Q: The target is a DsrE family protein: MRTIFHVSDSSKWELAIKNAIHMLNYGRDTKTDIVIEFMVNGPAVNPLNLHDETGEPVRAALQDLVKRGVNVAVSQNTLNHLGLGVKDIPSYAVVVLATALELTRRQGEGYAYIRP

The starting nanobody, numbered sequentially along its chain, is: QVQLQESGGGLVQPGGSLRLSCAASGFTFSDYSFSWVRQAPGEGREWVSYIDDDAELIYYARSVKGRFTIARDNVKNTLYLLMDSLKSDDTAVYYCARNSEGSLSYDGLDHWGQGTQVTVSS

A model of the two together, with the target as the first chain:
């Protein structure tokens, strides 16, 4: 099962993280291959800013998910809008050119789209 | 009226342990996520730990992971922070705070207790 979560609203992080954990636990328990990507843009990028002290719980949660094989993608367009560079976000995050391109590419690869 | 009241702080030697409690009233405790946040003298606030409504999501700041344990009792409407292997850097006022719905970031904390002092000194 392949899933891309489109997270653009910072108030949706708890739900997105819960859903990802439930899917990973299902895959572990049933020996099903689970592939998860978070595609992060808009205001949801703000907690990934290393200088945003209020976002530390989100970064901690994502670190734990990355250790379980989850991919985190951040839109270059959103970073530019926020005045942030690659050095300002966690090293586990991968910068992609644009949200729509990444979402289109992954859905063409058989990823299910979930917007929390 | 939403109320959060911390207790259990005190003076402890390095390597010691404390258990903080946060008694909640005036709302349905089991519907909310909670955080512990601390503030050392002259410093900004530092997030310590997070627990969601059913204790499924539990996260710790890097500085306390492996030493602190967050827990909740939804029957007693009480949040806990078990602190082991305390260091002088852990000296701070510790606040329990309620997260607004759906927020994991601690800028979404909508109600705070008065705080309890923890002092770690030899």
């Amino acid at each position: 099962m392949r899933t891309i979560f489109h997270v653009s609203d910072s108030s949706k992080w708890e739900l997105a993280i819960k859903n990802a954990i439930h899917m990973l636990n299902y895959g572990r328990d049933t020996k099903t291959d689970i592939v998860i990507e978070f595609m992060v843009n808009g205001p949801a990028v703000n907690p990934l800013n290393l200088h945003d002290e209020t976002g530390e719980p989100v970064r901690a949660a994502l670190q734990d998910l990355v250790k379980r094989g989850v991919n985190v993608a951040v839109s270059q367009n959103t970073l530019n809008h926020l005045g942030l560079g690659v050095k300002d976000i966690p090293s586990y995050a991968v910068v992609v050119l644009a949200t729509a391109l990444e979402l289109t590419r992954r859905q063409g690869e058989g990823y299910a789209y979930i917007r929390p | 009226q939403v109320q959060l009241q911390e207790s259990g702080g005190g003076l402890v030697q390095p390597g010691g342990s404390l258990r903080l409690s946060c008694a909640a009233s005036g709302f349905t405790f089991s519907d909310y996520s909670f955080s512990w946040v601390r503030q050392a003298p002259g410093e900004g606030r530092e997030w310590v730990s997070y627990i969601d409504d059913d204790a499924e999501l539990i996260y710790y700041a890097r500085s306390v992971k492996g030493r602190f344990t967050i827990a909740r009792d939804n029957v007693k409407n009480t949040l806990y922070l078990l602190m082991d292997s305390l260091k002088s850097d852990d000296t701070a006022v510790y606040y329990c705070a309620r997260n607004s719905e759906g927020s994991l970031s601690y800028d979404g904390l909508d109600h705070w207790g008065q705080g309890t002092q923890v002092t770690v000194s030899s």

A: All structures and binding effects here are computed predictions, not laboratory measurements.

Q: What do the binder mutations Asp52Gln and Glu56Leu do in the first round?

A: They are predicted to weaken binding greatly, so the starting design remains the baseline. In the binder's CDR2, Asp52 forms a salt bridge with target Lys18, though it lies near the like-charged target Glu14, and binder Glu56 hydrogen bonds to target His22. The variant cannot be placed reliably, but losing those attractions may outweigh any relief from repulsion.

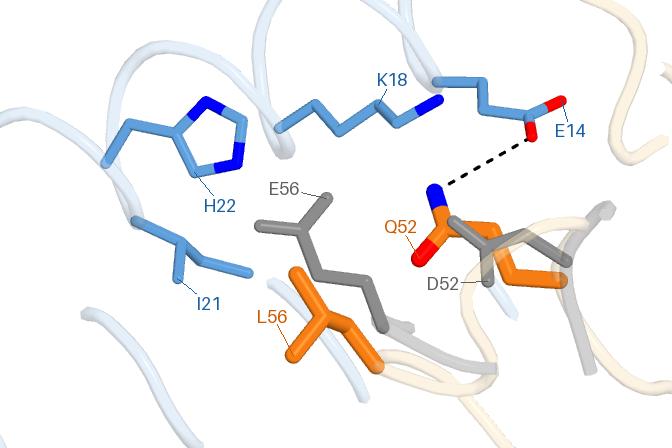
Asp52Gln and Glu56Leu, with old side chains gray, new ones orange, and target Glu14, Lys18, Ile21 and His22 blue. Throughout, dashed lines are the polar contacts of just the one model drawn; some don't hold up in repeat predictions, and the text doesn't count them.

Q: What about Tyr50Phe with Ser103Phe?

A: This pair is predicted to strengthen binding and becomes the baseline. Removing the hydroxyl at CDR2 position 50 trades a hydrogen bond to target Glu14 for packing against it. In CDR3, Ser103 only grazes target Ser11, whereas phenylalanine rests against both Ser10 and Ser11. Covering more surface may help, though neither mutation is tested alone.

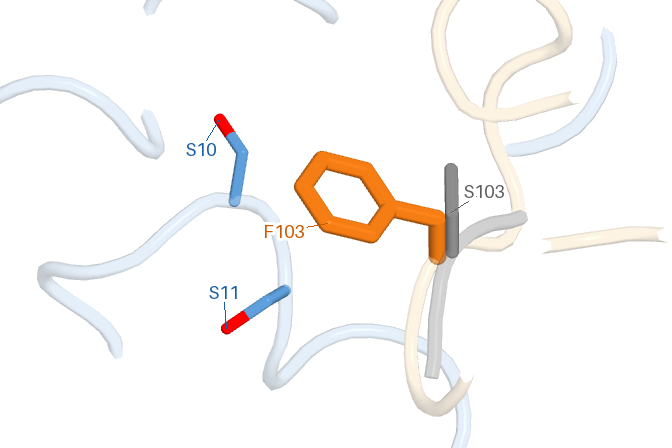
Ser103Phe beside target Ser10 and Ser11.

Q: How do Ser33Lys, Gly102Lys and Leu104Thr fare?

A: They are predicted to weaken binding sharply and are dropped. In the baseline, CDR1 Ser33 hydrogen bonds to target Glu14, CDR3 Gly102 pairs with that residue backbone to backbone, and Leu104 lies against target Pro57 and Val58. No dependable arrangement emerges for the variant. Two long lysines may crowd Glu14 despite their complementary charge.

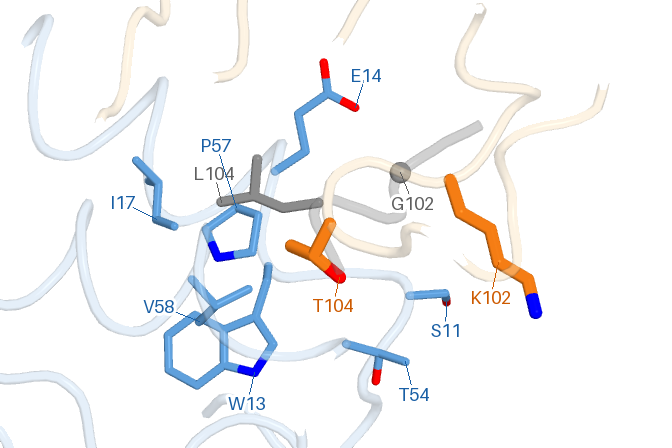
Gly102Lys and Leu104Thr near target Glu14, Pro57 and Val58.

Q: And Tyr106Met with Asp107Asn, further along CDR3?

A: Binding is predicted to strengthen, and both carry forward. Met106 gives up tyrosine's contacts with target Glu53 and Pro57 but keeps the packing and backbone hydrogen bond with target Thr54. Asn107 adds a hydrogen bond to Thr54, where aspartate only packs. That bond, or less negative charge near an acidic stretch of the target, could account for the gain.

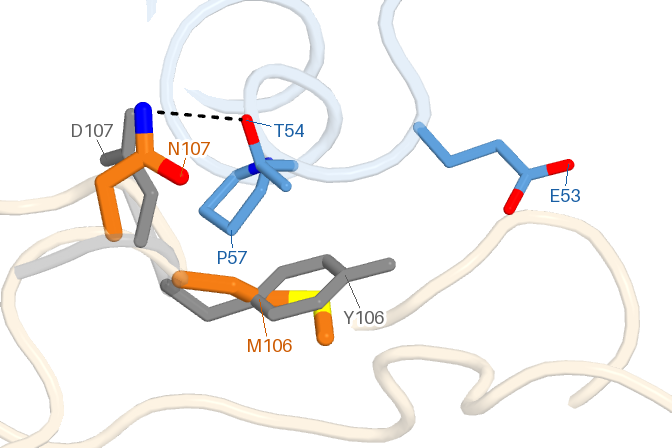
Tyr106Met and Asp107Asn with target Glu53, Thr54 and Pro57.

Q: What happens with Tyr59His and Ser105Arg?

A: The prediction is much weaker binding, so the baseline stands. Tyr59 in CDR2 leans on target Ala61 and Asp64, while Ser105 in CDR3 skims target Thr54, Gly55, Pro57 and Val58. The variant's placement is too uncertain to show new contacts. A smaller ring might lose packing, or a long, charged arginine might fit poorly.

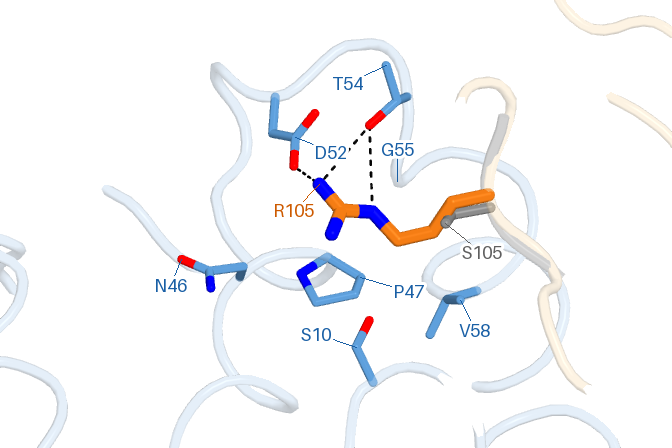
Ser105Arg among target Pro47, Thr54, Gly55 and Val58.

Q: What does Glu101Leu do together with Leu104Thr?

A: They are predicted to weaken binding severely, and neither is kept. Binder Glu101 brushes target Ser11, and leucine there finds no lasting partner. Thr104 meets target Glu14 instead of Pro57 and Val58, and binder Gly102 loses its backbone bond to Glu14. This suggests that the loop shifts when its hydrophobic anchor becomes short and polar.

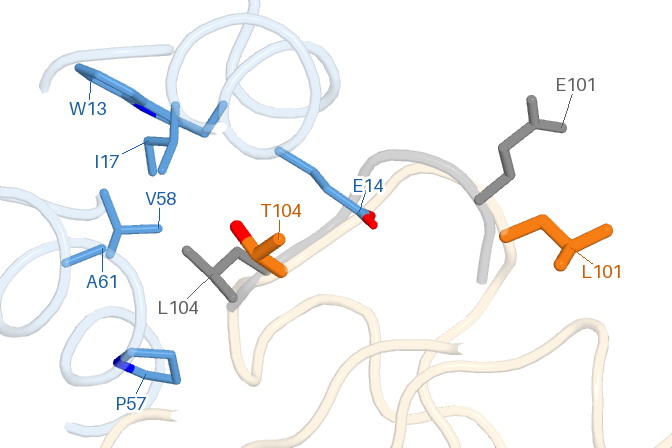
Glu101Leu and Leu104Thr near target Glu14, Ile17, Pro57 and Val58.

Q: How about Phe34Met and Ser105Thr?

A: These are predicted to weaken binding and are set aside. CDR1 position 34 has no consistent target contact with either side chain. Thr105 reaches target Pro47 and binder Leu104 gains contact with target Glu14, but binder Asn107 loses its hydrogen bond to target Thr54. The cost could lie there or in altered packing within the nanobody.

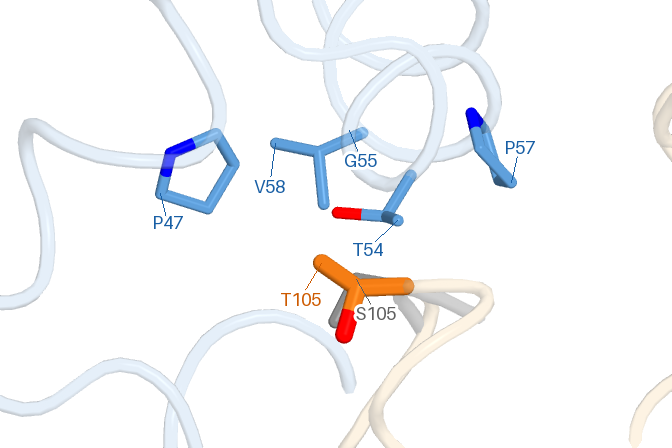
Ser105Thr beside target Pro47, Thr54 and Val58.

Q: What comes of Asp54Ile, Tyr59Trp and Leu104Tyr?

A: Binding is predicted to weaken greatly, leaving the baseline unchanged. CDR2 Asp54 has only a glancing contact with target Lys18, while binder Tyr59 and Leu104 already sit against the target helix running from Pro57 to Asp64. Larger rings may not fit there, although without a reliable bound structure this is conjecture.

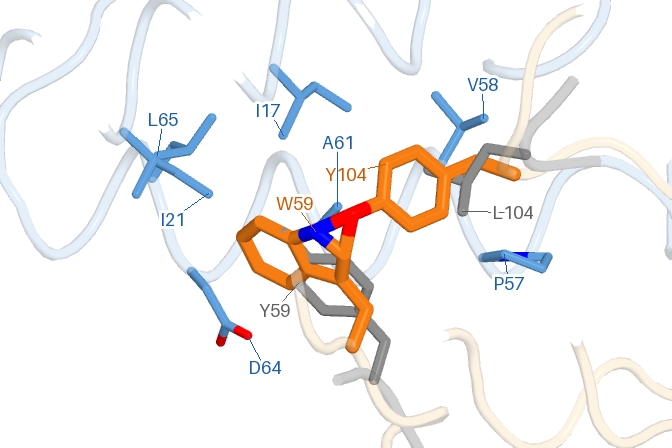
Tyr59Trp and Leu104Tyr with target Pro57, Val58, Ala61 and Asp64.

Q: And a round combining Tyr59His, Gly102Asn and Asn107Gln?

A: It is predicted to weaken binding substantially and is discarded. His59 retains contact with target Ala61 and Asp64 and even adds a hydrogen bond to Asp64. However, Asn102 lacks glycine's backbone bond to target Glu14, and Gln107 touches target Thr54 without hydrogen bonding. The CDR3 losses plausibly outweigh the new bond.

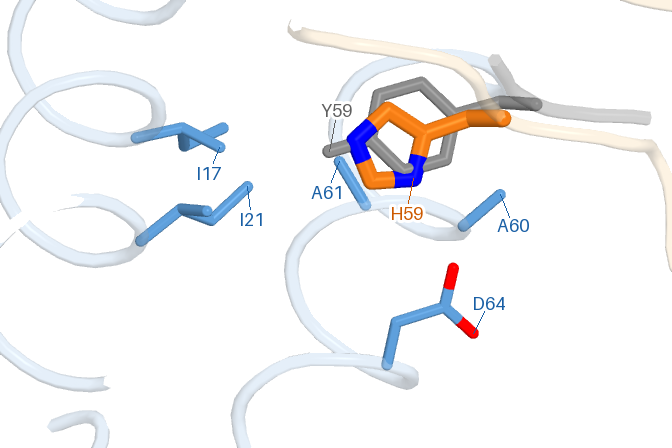
Tyr59His near target Ala60, Ala61 and Asp64.

Q: What about Glu101Thr with Leu104Gln?

A: Far weaker binding is predicted, so the baseline holds. The variant has no trustworthy position on the target. Binder Glu101 has only a faint contact with target Ser11 to lose, so suspicion falls on putting a polar amide where Leu104 covers the nonpolar target Pro57 and Val58.

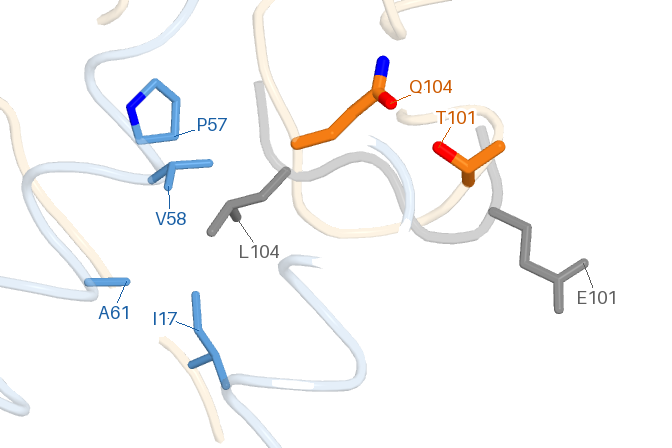
Glu101Thr and Leu104Gln with target Ile17, Pro57 and Val58.

Q: How do Asp53Asn, Leu104Met and Asn107Asp compare?

A: Together they are predicted to strengthen binding, giving a new baseline. Met104 keeps target Pro57 and exchanges Val58 for Glu14 and Ile17. In CDR2, Asn53 replaces a salt bridge to target Lys18 with a hydrogen bond, and the restored Asp107 still touches target Thr54 but loses its hydrogen bond. Methionine's flexible, nonpolar reach is a plausible benefit, though its share cannot be separated.

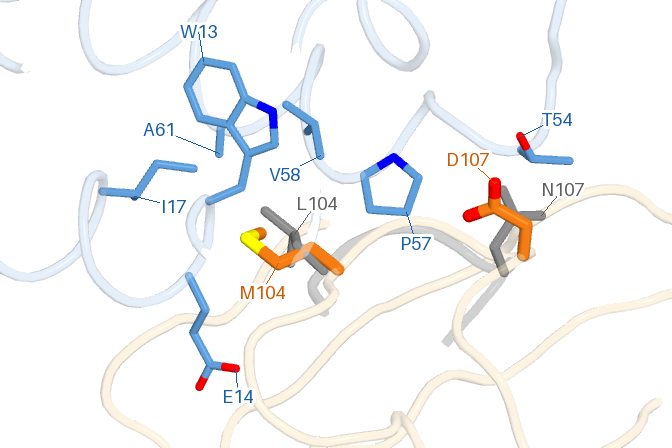
Leu104Met and Asn107Asp near target Glu14, Ile17, Thr54 and Pro57.

Q: What follows from Gly102Asn and Met104Ile?

A: They are predicted to weaken binding sharply and are not retained. Asn102 again lacks the backbone bond to target Glu14, and the branched Ile104 contacts target Pro57 and Val58 but leaves Glu14 and Ile17. Binder Tyr59 and Met106 gain some packing, apparently too little to compensate, and binder Lys65 approaches the like-charged target Lys67.

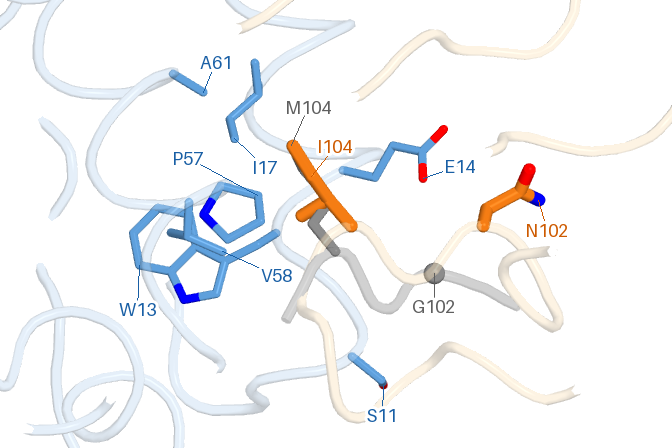
Gly102Asn and Met104Ile beside target Glu14, Ile17, Pro57 and Val58.

Q: And Tyr59Phe with Ser105Pro?

A: Predicted binding is essentially unchanged, and the baseline stays. Phe59 keeps target Ala61 while swapping Ala60 for Ile17 and Asp64, and Pro105 firms up serine's light contacts with target Pro47 and Val58. Binder Phe50 and Leu57 also gain packing, while binder Lys65 nears target Lys67. The contacts do not clearly explain why the extra packing brings no gain.

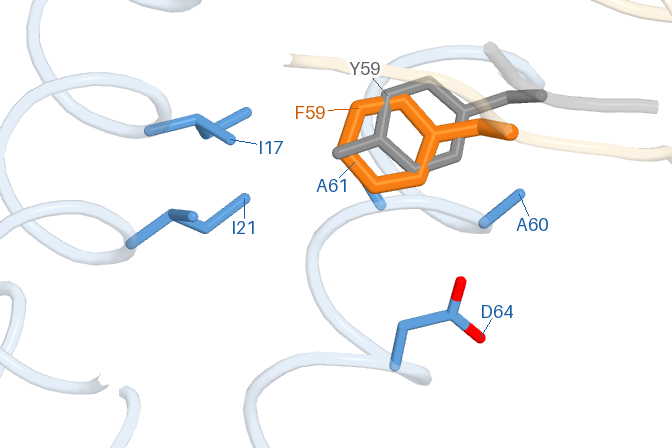
Tyr59Phe with target Ile17, Ala60, Ala61 and Asp64.

Q: What do Gly102Gln and Asp107Ser do?

A: The pair is predicted to weaken binding greatly and is dropped. Gln102 brushes target Ser11, Lys12, Glu14 and Leu15 but forfeits the backbone bond, and Ser107 hardly reaches target Thr54. Scattered light contacts seem a poor substitute, even with binder Tyr59 now meeting target Asp64.

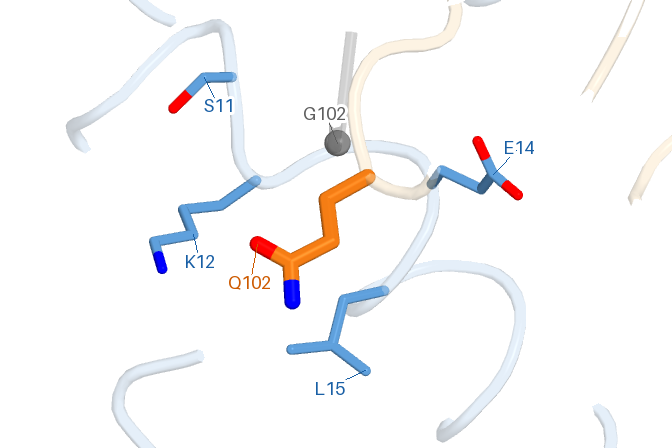
Gly102Gln near target Ser11, Lys12, Glu14 and Leu15.

Q: What if Tyr59Phe is paired with Gly102Tyr?

A: Binding is predicted to weaken, so neither is adopted. Phe59 makes the same contacts as it does alongside Pro105. Tyr102 lies against target Glu14 without glycine's backbone bond, and binder Leu57 shifts from target Ile17 to Ile21. Since the other Phe59 combination is neutral, replacing glycine is the likelier cause.

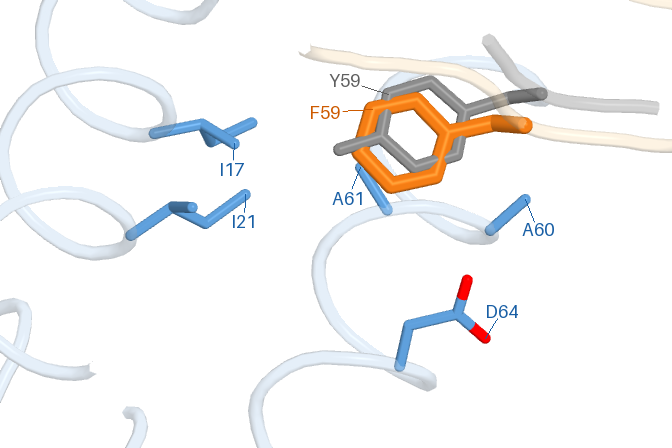
Tyr59Phe beside target Ile17, Ile21, Ala61 and Asp64.

Q: How does Phe103Arg with Ser105Leu turn out?

A: This combination is predicted to weaken binding and is left behind. Leu105 settles against target Pro47 and Val58, but Arg103 contacts only target Ser11, where phenylalanine also covers Ser10. Losing the flat ring may cost more than leucine adds, and binder Lys65 again sits near target Lys67.

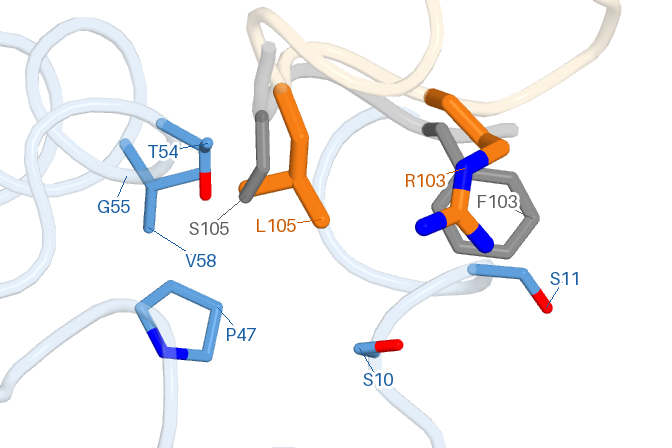
Phe103Arg and Ser105Leu with target Ser10, Ser11, Pro47 and Val58.

Q: What about Tyr32Ser and Ser105Gln?

A: They are predicted to strengthen binding and join the baseline. CDR1 position 32 makes no persistent target contact before or after. Gln105 fits against target Pro47 and Val58, which serine only skims, and hydrogen bonds to the backbone of target Ser10. Its length and polar tip seem to suit this spot, though an indirect effect of Ser32 remains possible.

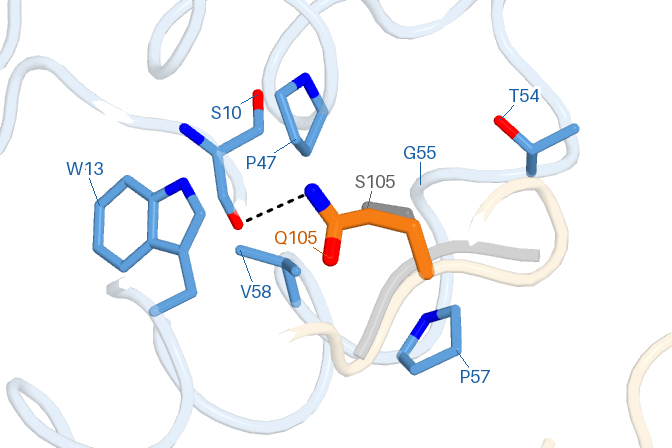
Ser105Gln among target Ser10, Pro47 and Val58.

Q: What happens when Phe103Ser and Met106Tyr restore two starting residues?

A: Binding is predicted to weaken greatly, so Phe103 and Met106 stay. Ser103 loses the ring's packing against target Ser10 and Ser11, and binder Gln105 leaves target Ser10 and Val58 for Thr54. Tyr106 regains its contacts with target Glu53, and binder Asp107 hydrogen bonds to Thr54, yet these apparently cannot replace the hold around Ser10.

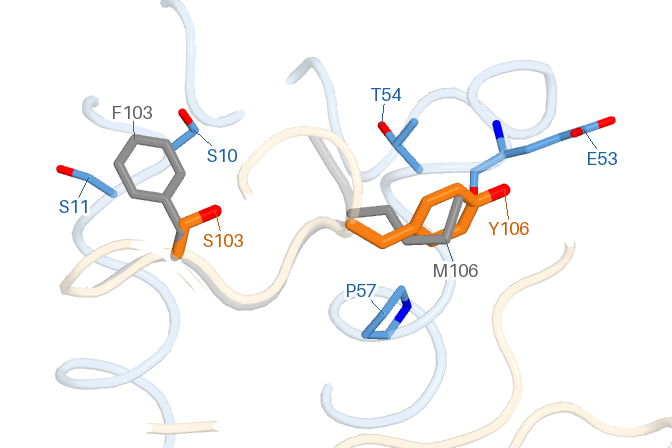
Phe103Ser and Met106Tyr near target Ser10, Ser11, Glu53 and Thr54.

Q: And Asp52Lys with Leu57Phe, in CDR2?

A: These are predicted to weaken binding severely and are not kept. Lysine might seem to suit target Glu14, but it replaces a salt bridge partner of target Lys18 with a like charge. Phenylalanine may also crowd the place where Leu57 meets target Ile17 and Lys18. Both explanations are tentative because the variant cannot be positioned with confidence.

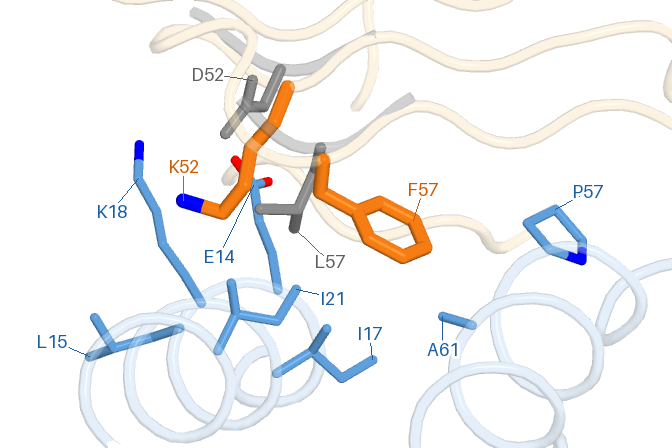
Asp52Lys and Leu57Phe, laid onto the baseline's pose, near target Glu14, Ile17 and Lys18.

Q: Which design is best overall?

A: The one carrying Tyr32Ser, Tyr50Phe, Asp53Asn, Ser103Phe, Leu104Met, Ser105Gln and Tyr106Met, with position 107 back at aspartate. It is predicted to bind far more strongly than the start, with a confidently modelled interface.

Its sequence is: QVQLQESGGGLVQPGGSLRLSCAASGFTFSDSSFSWVRQAPGEGREWVSFIDNDAELIYYARSVKGRFTIARDNVKNTLYLLMDSLKSDDTAVYYCARNSEGFMQMDGLDHWGQGTQVTVSS

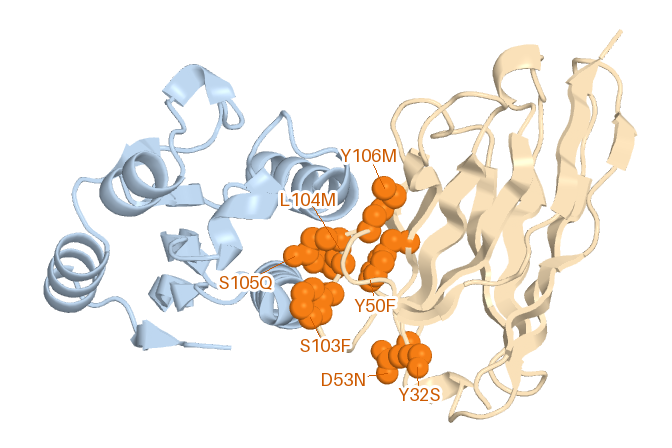
The final complex, with the target pale blue, the binder pale orange and side chains that differ from the start as orange spheres.

Q: What does this target want from a binder?

A: In CDR3, the predictions favor glycine at 102 for its backbone bond to target Glu14, phenylalanine at 103 over target Ser10 and Ser11, and a flexible, nonpolar methionine at 104 reaching target Ile17 and Pro57. Glutamine at 105 combines packing with a bond to target Ser10, while binder Met106 and Asp107 hold target Thr54.

Elsewhere, they favor acidic and polar groups around target Lys18, supplied by binder Asp52, Asn53, Asp54 and Glu56, the last also bonding to target His22. Binder Ser33 and Phe50 meet target Glu14, and binder Trp47, Leu57 and Tyr59 provide packing against the helices.

They disfavor combinations that replace Gly102, put a polar, beta-branched or aromatic residue at 104, remove the ring at 103, or strip negative charge from 52 and 56. Because every round changes several residues, these preferences for individual positions remain inferences.